# Designing a minibinder for a HicB-like antitoxin

A tryptophan, the only one in the target's sequence, sits on a helix at the binding site, flanked by leucine and threonine, with acidic side chains farther along in both directions. Neighboring strands and loops complete the surface. The target is a HicB-like antitoxin domain-containing protein from Jonquetella, and the binder is a helical protein of 70 residues. All structures and binding effects described here are computed, not measured.

Target sequence: MIYLFTATFTKNDVSGYNARVPDLPGCITTGKDLSDAIDQMKDAMALWLVTAEDEGLEIPTPTPQSLLHCTPDTICSVLKADTVLYRSQTDTRATRKNVSLPL

Starting binder: QNSRLELRELRRELNEFLAALEKEPPSGKISEEAIKKFVKILSKLRKNKNFDENFAELFAEAVLEIIKKQ

Modelled complex:
């Protein structure tokens, strides 16, 4: 399933970034820089959603980014997660030939 | 050493703990079982070189936010 949620990125005390998804409680990570924090959050968000799907948890409706408070100290960005794709990439059977996306 | 697998497994453990915490009935306090699991997860985080103290602080803050919503 494809999900879109806004992640927030804020500098931390150790020269890196803290990241969270406000709509997904405990969907958090850190990164050594913004690029790393974004990459880490893409994985963390996908895993959070996969866990919620497997456990039968209610997945919140995304809050529109226009309703989130984004100060100059906080970067807000919409991230996409595809749980079907994530499972395919992290399945132990991923060593089998994968189906490529049609172009 | 499969540190990437350990990272994903630990992150899954964090997610399952938070999901269980969300399912607890509102009582105004965290259960002893949840406190024990929380401490165990923090111990694992401090042993994993791919997590820093900043991440452990964020995780603790996320737990507190879930408790306050109850």

At the start, the binder's helix 1 runs along the target helix. Binder Arg8 forms a salt bridge with target Asp43, binder Arg11 hydrogen-bonds to target Thr29 and the Ile28 backbone, and binder Asn15 rests against the tryptophan, Trp48. The binder's helix 3 lies over the target's strands. Each mutant is built on the best design so far, the incumbent, and compared with it.

## E22I

What happens when isoleucine replaces a glutamate in helix 1? E22I is computed to be strongly favorable. Binder Glu22 only grazes target Pro25, whereas Ile22 packs against both Pro25 and Leu57. These nonpolar loop residues offer a carboxylate no partner, so a hydrocarbon side chain probably suits them better. Although binder Glu65 loses its salt bridge to target Arg20, this mutant becomes the incumbent.

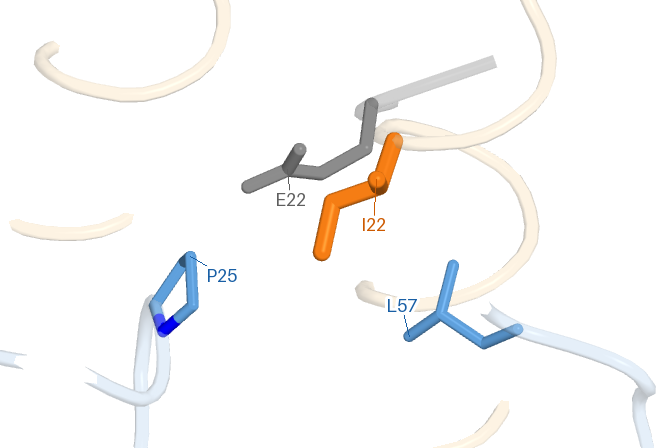
E22I beside target Pro25 and Leu57, with the old side chain gray, the new one orange and target residues blue. Here and below, any dashes link polar atoms that lie close in one sampled model; the text counts only contacts that most of the models share.

## N15Q and E65M

How does a longer amide in helix 1 fare alongside methionine in helix 3? With N15Q and E65M, the modelled interaction gets weaker. Binder Gln15 adds target Leu47 to the Trp48 and Thr51 contacts of Asn15, while Met65 gives up a marginal contact with target Arg20. Binder Arg11 also loses its hydrogen bond to the target's Ile28 backbone, which may outweigh the added packing. Neither mutation is kept.

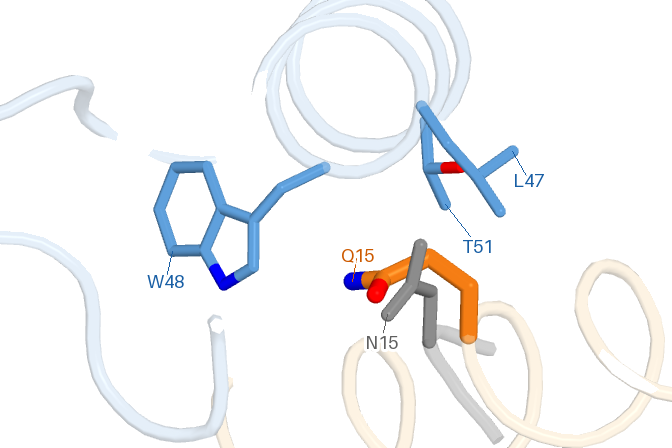
N15Q with target Leu47, Trp48 and Thr51.

## E16V and A19G

What follows from removing a charge and a methyl group from helix 1? E16V with A19G is computed to be unfavorable. Valine ends the close approach of binder Glu16 to the like-charged target Glu55, but hardly touches the target. Gly19 loses alanine's packing on Glu55, and binder Ile22 leaves target Leu57. Glycine tends to loosen helices, which could contribute. The incumbent stays.

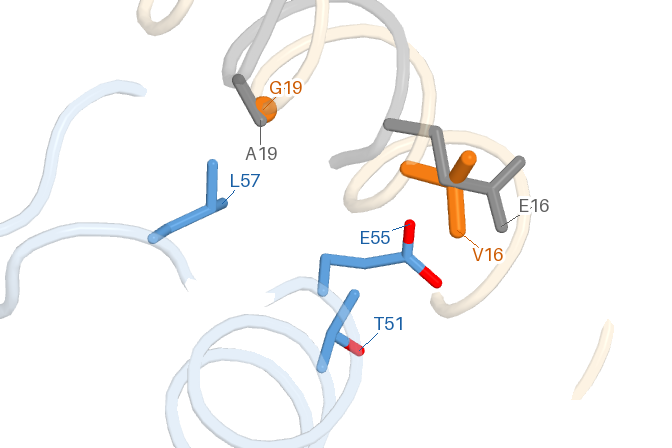
E16V and A19G near target Thr51, Glu55 and Leu57.

## L7N and F59R

How do polar side chains do in place of two hydrophobic ones? L7N and F59R make the modelled interaction much weaker. In helix 1, Asn7 loses leucine's faint contact with target Gln40. In helix 3, Arg59 trades phenylalanine's brush with target Ile28 for a hydrogen bond to the Gly26 backbone. Binder Arg4 gains polar contacts, but binder Arg11 loses its bonds to target Ile28 and Thr29, possibly the greater cost. Both mutations are dropped.

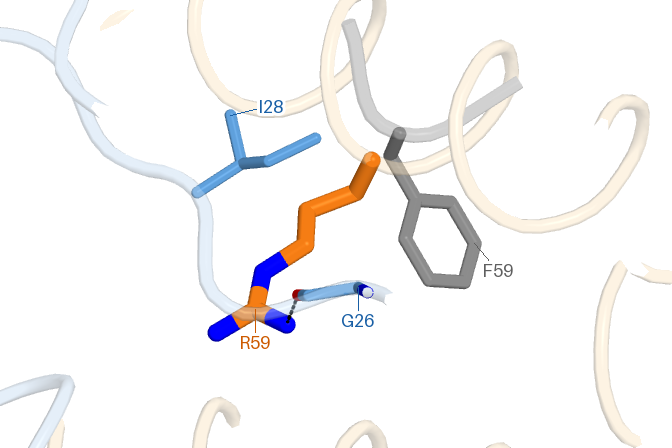
F59R next to target Gly26 and Ile28.

## L18I

Does the branching of a side chain matter at binder position 18? L18I leaves the modelled interaction about the same. Leucine and isoleucine both pack from helix 1 onto target Gly26, which apparently accepts either shape. The incumbent keeps its leucine.

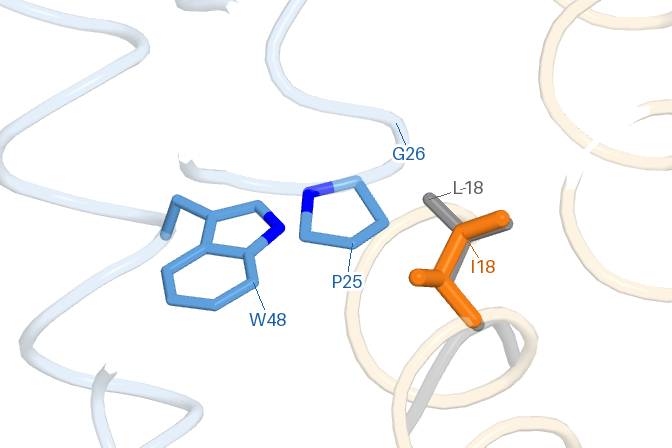
L18I among target Pro25, Gly26 and Trp48.

## I22N and K23R

What do asparagine and arginine bring to the end of helix 1? I22N with K23R is computed to be highly unfavorable. Binder Asn22 holds neither target Pro25 nor Leu57. Arg23 retains lysine's salt bridge to target Glu55 but loses its backbone hydrogen bond there and its packing on Leu57. The result fits a need for nonpolar contact at position 22, though the paired mutations cannot be separated. Neither carries forward.

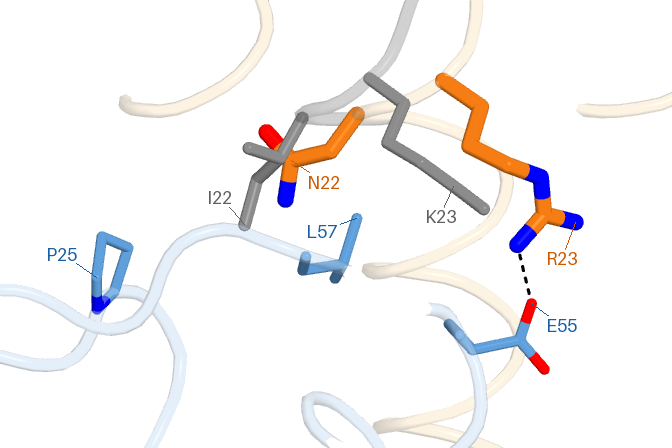
I22N and K23R with target Pro25, Glu55 and Leu57.

## R8Q and N15L

How does the target helix respond to glutamine and leucine? The modelled interaction gets far weaker with R8Q and N15L. Binder Arg8 bridges to target Asp43, hydrogen-bonds to Tyr86 and packs on Thr90, whereas Gln8 merely skims the latter two. Binder Leu15 keeps target Trp48 and exchanges Thr51 for Leu47. Plausibly, that exchange does too little to offset the lost polar contacts. The incumbent remains.

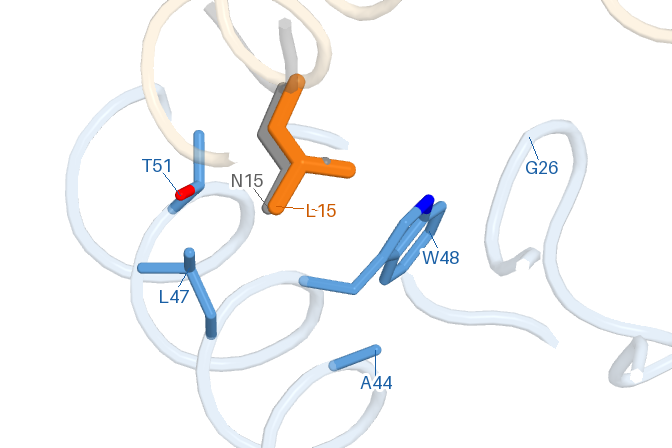
N15L facing target Ala44, Leu47, Trp48 and Thr51.

## K23L and E65R

What is the effect of removing one positive charge and adding another? K23L with E65R is computed to be roughly neutral. Binder Leu23 gives up lysine's polar bonds to target Glu55 but still packs on Leu57, and binder Arg65 lies near the like-charged target Arg20. This suggests that Lys23's salt bridge is dispensable. The incumbent is unchanged.

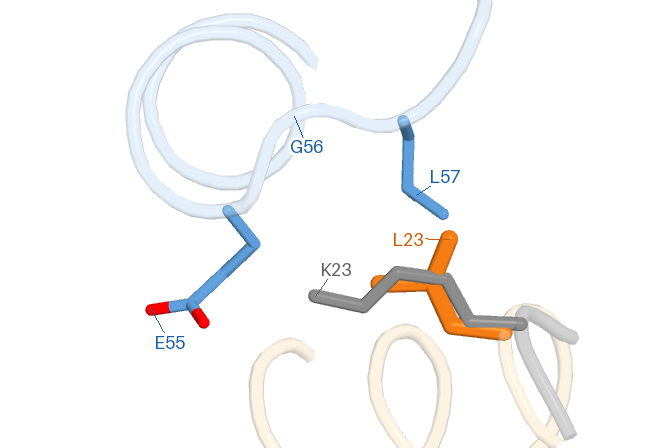
K23L beside target Glu55, Gly56 and Leu57.

## L7N, R12L and F55L

What comes of one asparagine and two leucines across helices 1 and 3? L7N, R12L and F55L hardly alter the modelled interaction. Binder Asn7 again has no stable contact, and Leu12 packs on target Leu47 as arginine does. Binder Leu55 keeps phenylalanine's contacts with target Ile28 and Thr29, though not Thr30. Leucine seems to preserve enough packing at both positions, but nothing is adopted. The tolerance of Asn7 here points toward F59R as the larger problem in their earlier pairing.

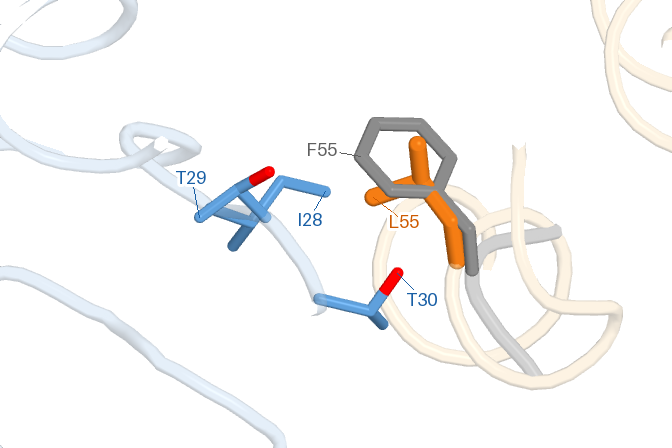
F55L over target Ile28, Thr29 and Thr30.

## R8E and R11G

What if two arginines in helix 1 become glutamate and glycine? R8E with R11G is computed to be very unfavorable. Neither new residue holds the target, and the binder shifts position. Glu8 puts a negative charge where arginine pairs with target Asp43, while Gly11 has no side chain to bond with target Ile28, Thr29 or Gln40. Either could explain the decline, and both are discarded.

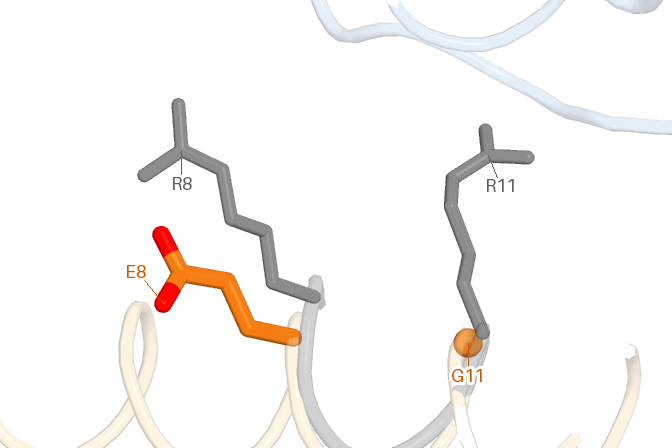
R8E and R11G, with the incumbent overlaid on the mutant's pose and no target residue near enough to draw.

## A62S

Does a hydroxyl group in helix 3 make a difference? The modelled interaction is essentially unchanged by A62S. Binder Ala62 just reaches target Gly26, and Ser62 also brushes Ile28 without hydrogen-bonding to the target. Binder Glu65 regains its salt bridge with target Arg20, to no evident benefit. Alanine stays.

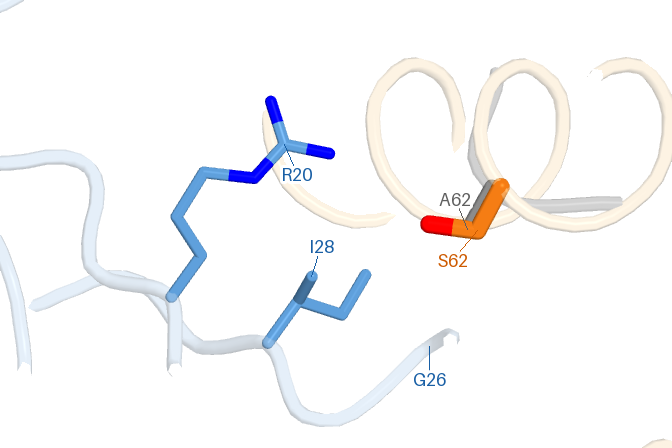
A62S near target Arg20, Gly26 and Ile28.

## R11M, R12K and N54L

How do methionine, lysine and leucine serve at three contact positions? Together, R11M, R12K and N54L are computed to be severely unfavorable. The mutant cannot be placed reliably on the target, so its contacts are unknown. Methionine cannot reproduce binder Arg11's hydrogen bonds, a likely cause. However, binder Arg12, on target Leu47, and binder Asn54, bonded to target Asn18, change too. The incumbent stands.

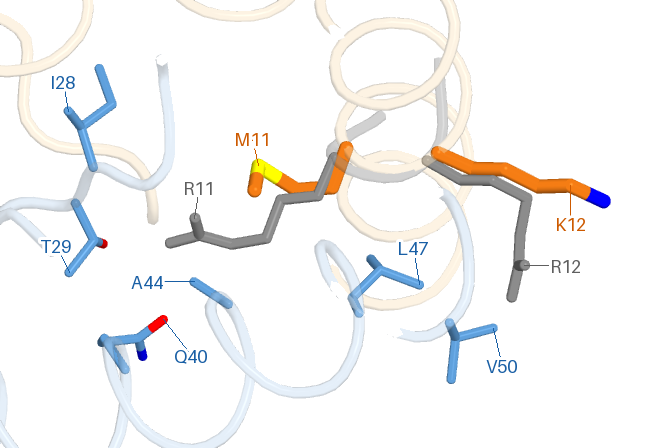
R11M and R12K overlaid on the incumbent's pose, with target Ile28, Thr29, Gln40, Ala44 and Leu47.

## R8I, N15Y and K23L

What does a more hydrophobic helix 1 do? With R8I, N15Y and K23L, the modelled interaction gets stronger. Binder Tyr15 packs on target Leu47, Trp48 and Thr51 and hydrogen-bonds to the Ala44 backbone, so its ring and hydroxyl both find partners. Binder Leu23 keeps contact with target Leu57 while releasing Glu55.

Binder Ile8 makes only glancing contacts, but binder Arg4 and Arg11 take over the pairing with target Asp43, although Arg11 loses its bond to Ile28. Tyrosine is a plausible source of the gain, but it is not tested alone. All three mutations enter the new incumbent.

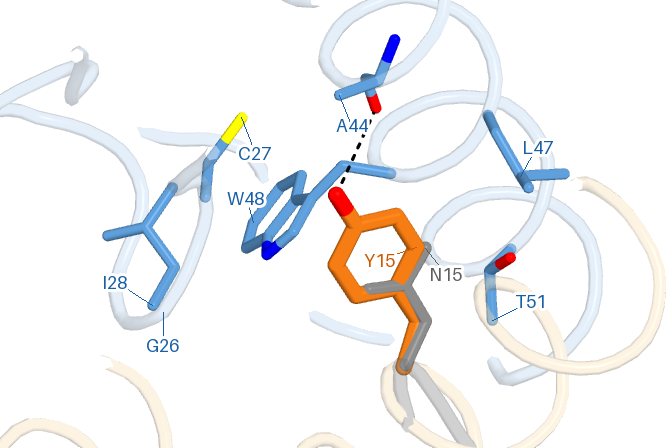
N15Y with target Ala44, Leu47, Trp48 and Thr51.

## Y15V, A19M and I22W

What happens when bulk moves along helix 1? The combination of Y15V, A19M and I22W is computed to be unfavorable. Binder Val15 keeps target Trp48 and Thr51 but loses Leu47 and the Ala44 hydrogen bond. Binder Met19 reaches target Trp48, Thr51, Ala52 and Leu57, while Trp22 retains Pro25 without Leu57. The binder shifts, perhaps because the redistributed bulk fits poorly. The incumbent holds.

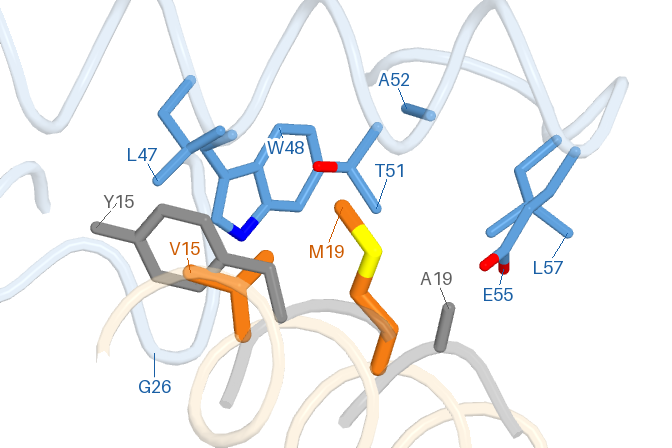
Y15V and A19M among target Leu47, Trp48, Thr51, Ala52 and Leu57.

## R4Q and N54Y

How does glutamine early in helix 1 combine with tyrosine in helix 3? R4Q and N54Y make the modelled interaction weaker. Binder Gln4 loses arginine's salt bridge to target Asp43. Binder Tyr54 abandons target Asn18 to pack on Asn12 and Asp13, hydrogen-bonding to the latter. These loop contacts may not repay the lost charge pair, and neither mutation is retained.

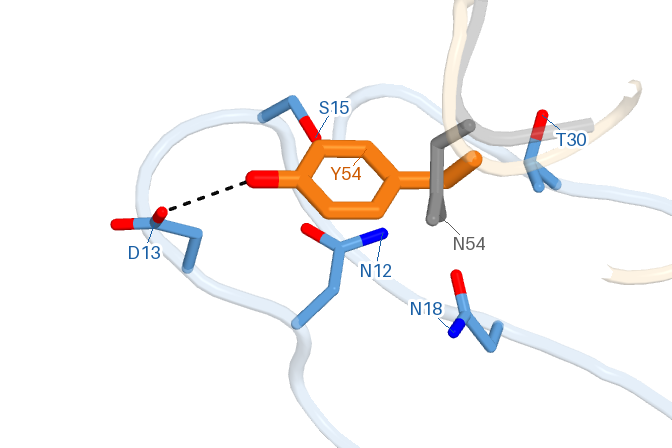
N54Y near target Asn12, Asp13, Asn18 and Thr30.

## Y15M, A19R and L23I

How do methionine, arginine and isoleucine fit along helix 1? The modelled interaction gets much weaker with Y15M, A19R and L23I. Binder Met15 packs on target Ala44 and Trp48 but lacks tyrosine's hydrogen bond and its Leu47 and Thr51 contacts. Arg19 moves from alanine's partner, target Glu55, to Trp48 and Leu57, while binder Ile22 and Ile23 both lose Leu57. Arginine may be crowding its neighbors off that patch. The mutant is set aside.

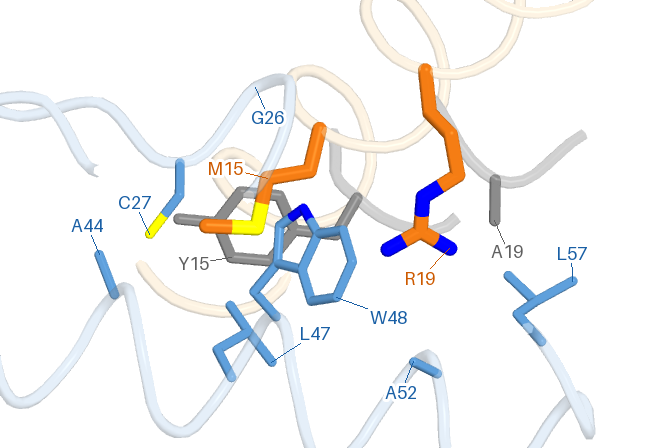
Y15M and A19R with target Ala44, Leu47, Trp48 and Leu57.

## L7K and L58M

What do longer, more flexible side chains do in place of two leucines? L7K with L58M is computed to be favorable. Binder Lys7 turns a faint contact with target Gln40 into a hydrogen bond. In helix 3, Met58 keeps target Asn18 and also packs on Ile28. Binder Arg11 releases target Gln40 and Asp43 and recovers the Ile28 backbone, so Lys7 may be freeing it to do so. Both mutations are kept, with their separate contributions unknown.

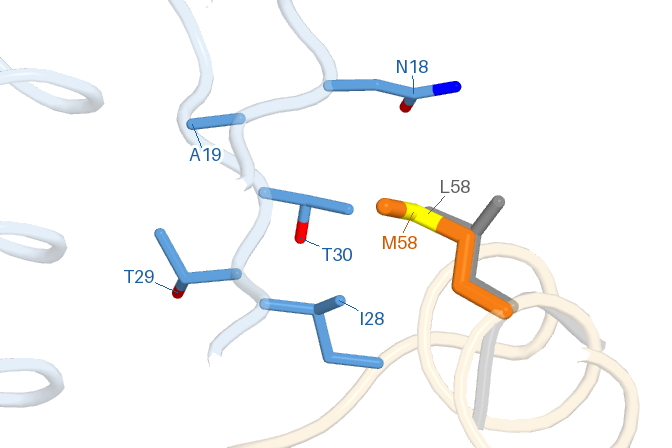
L58M against target Asn18, Ile28 and Thr29.

## The resulting design

This last incumbent is the best design overall, carrying L7K, R8I, N15Y, E22I, K23L and L58M. Its interface is modelled with confidence, and its predicted interaction is far stronger than that of the starting binder.

Final binder: QNSRLEKIELRRELYEFLAALILEPPSGKISEEAIKKFVKILSKLRKNKNFDENFAEMFAEAVLEIIKKQ

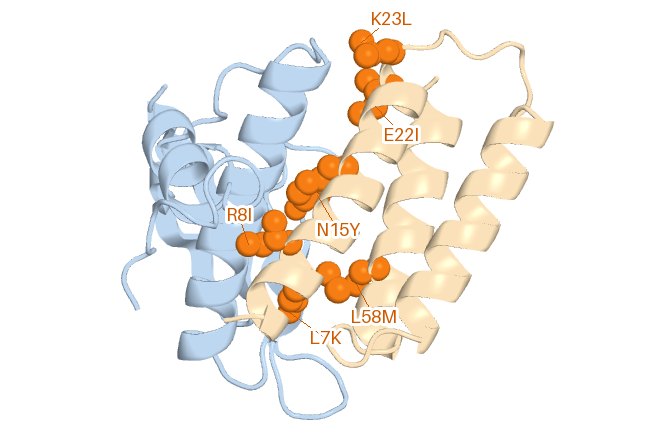
The whole final complex, with the target pale blue, the binder pale orange and side chains that differ from the start as orange spheres.

## What this target wants from a binder

The predictions favor a medium-sized hydrophobic residue at binder position 22, spanning target Pro25 and Leu57. Isoleucine there is the only gain traced to a single mutation. They also favor tyrosine at binder position 15, against target Trp48 and bonded to the Ala44 backbone, and arginine at position 11, reaching target Ile28 and Thr29, though both preferences rest on combined mutations.

Around this core, the favored design supplies a positive partner for target Asp43 from binder Arg4, a hydrogen-bond donor for target Gln40 from binder Lys7, and nonpolar cover for target Ile28 from binder Phe55 and Met58. Binder positions 18 and 62 tolerate the conservative mutations tried, and salt bridges from positions 23 and 65 appear optional.

The predictions argue against replacing binder Arg11, leaving target Asp43 unpaired, or putting a polar residue at binder position 22. They also counsel keeping binder Ala19 and Phe59, since every mutant that alters either has a weaker modelled interaction, albeit always alongside other mutations.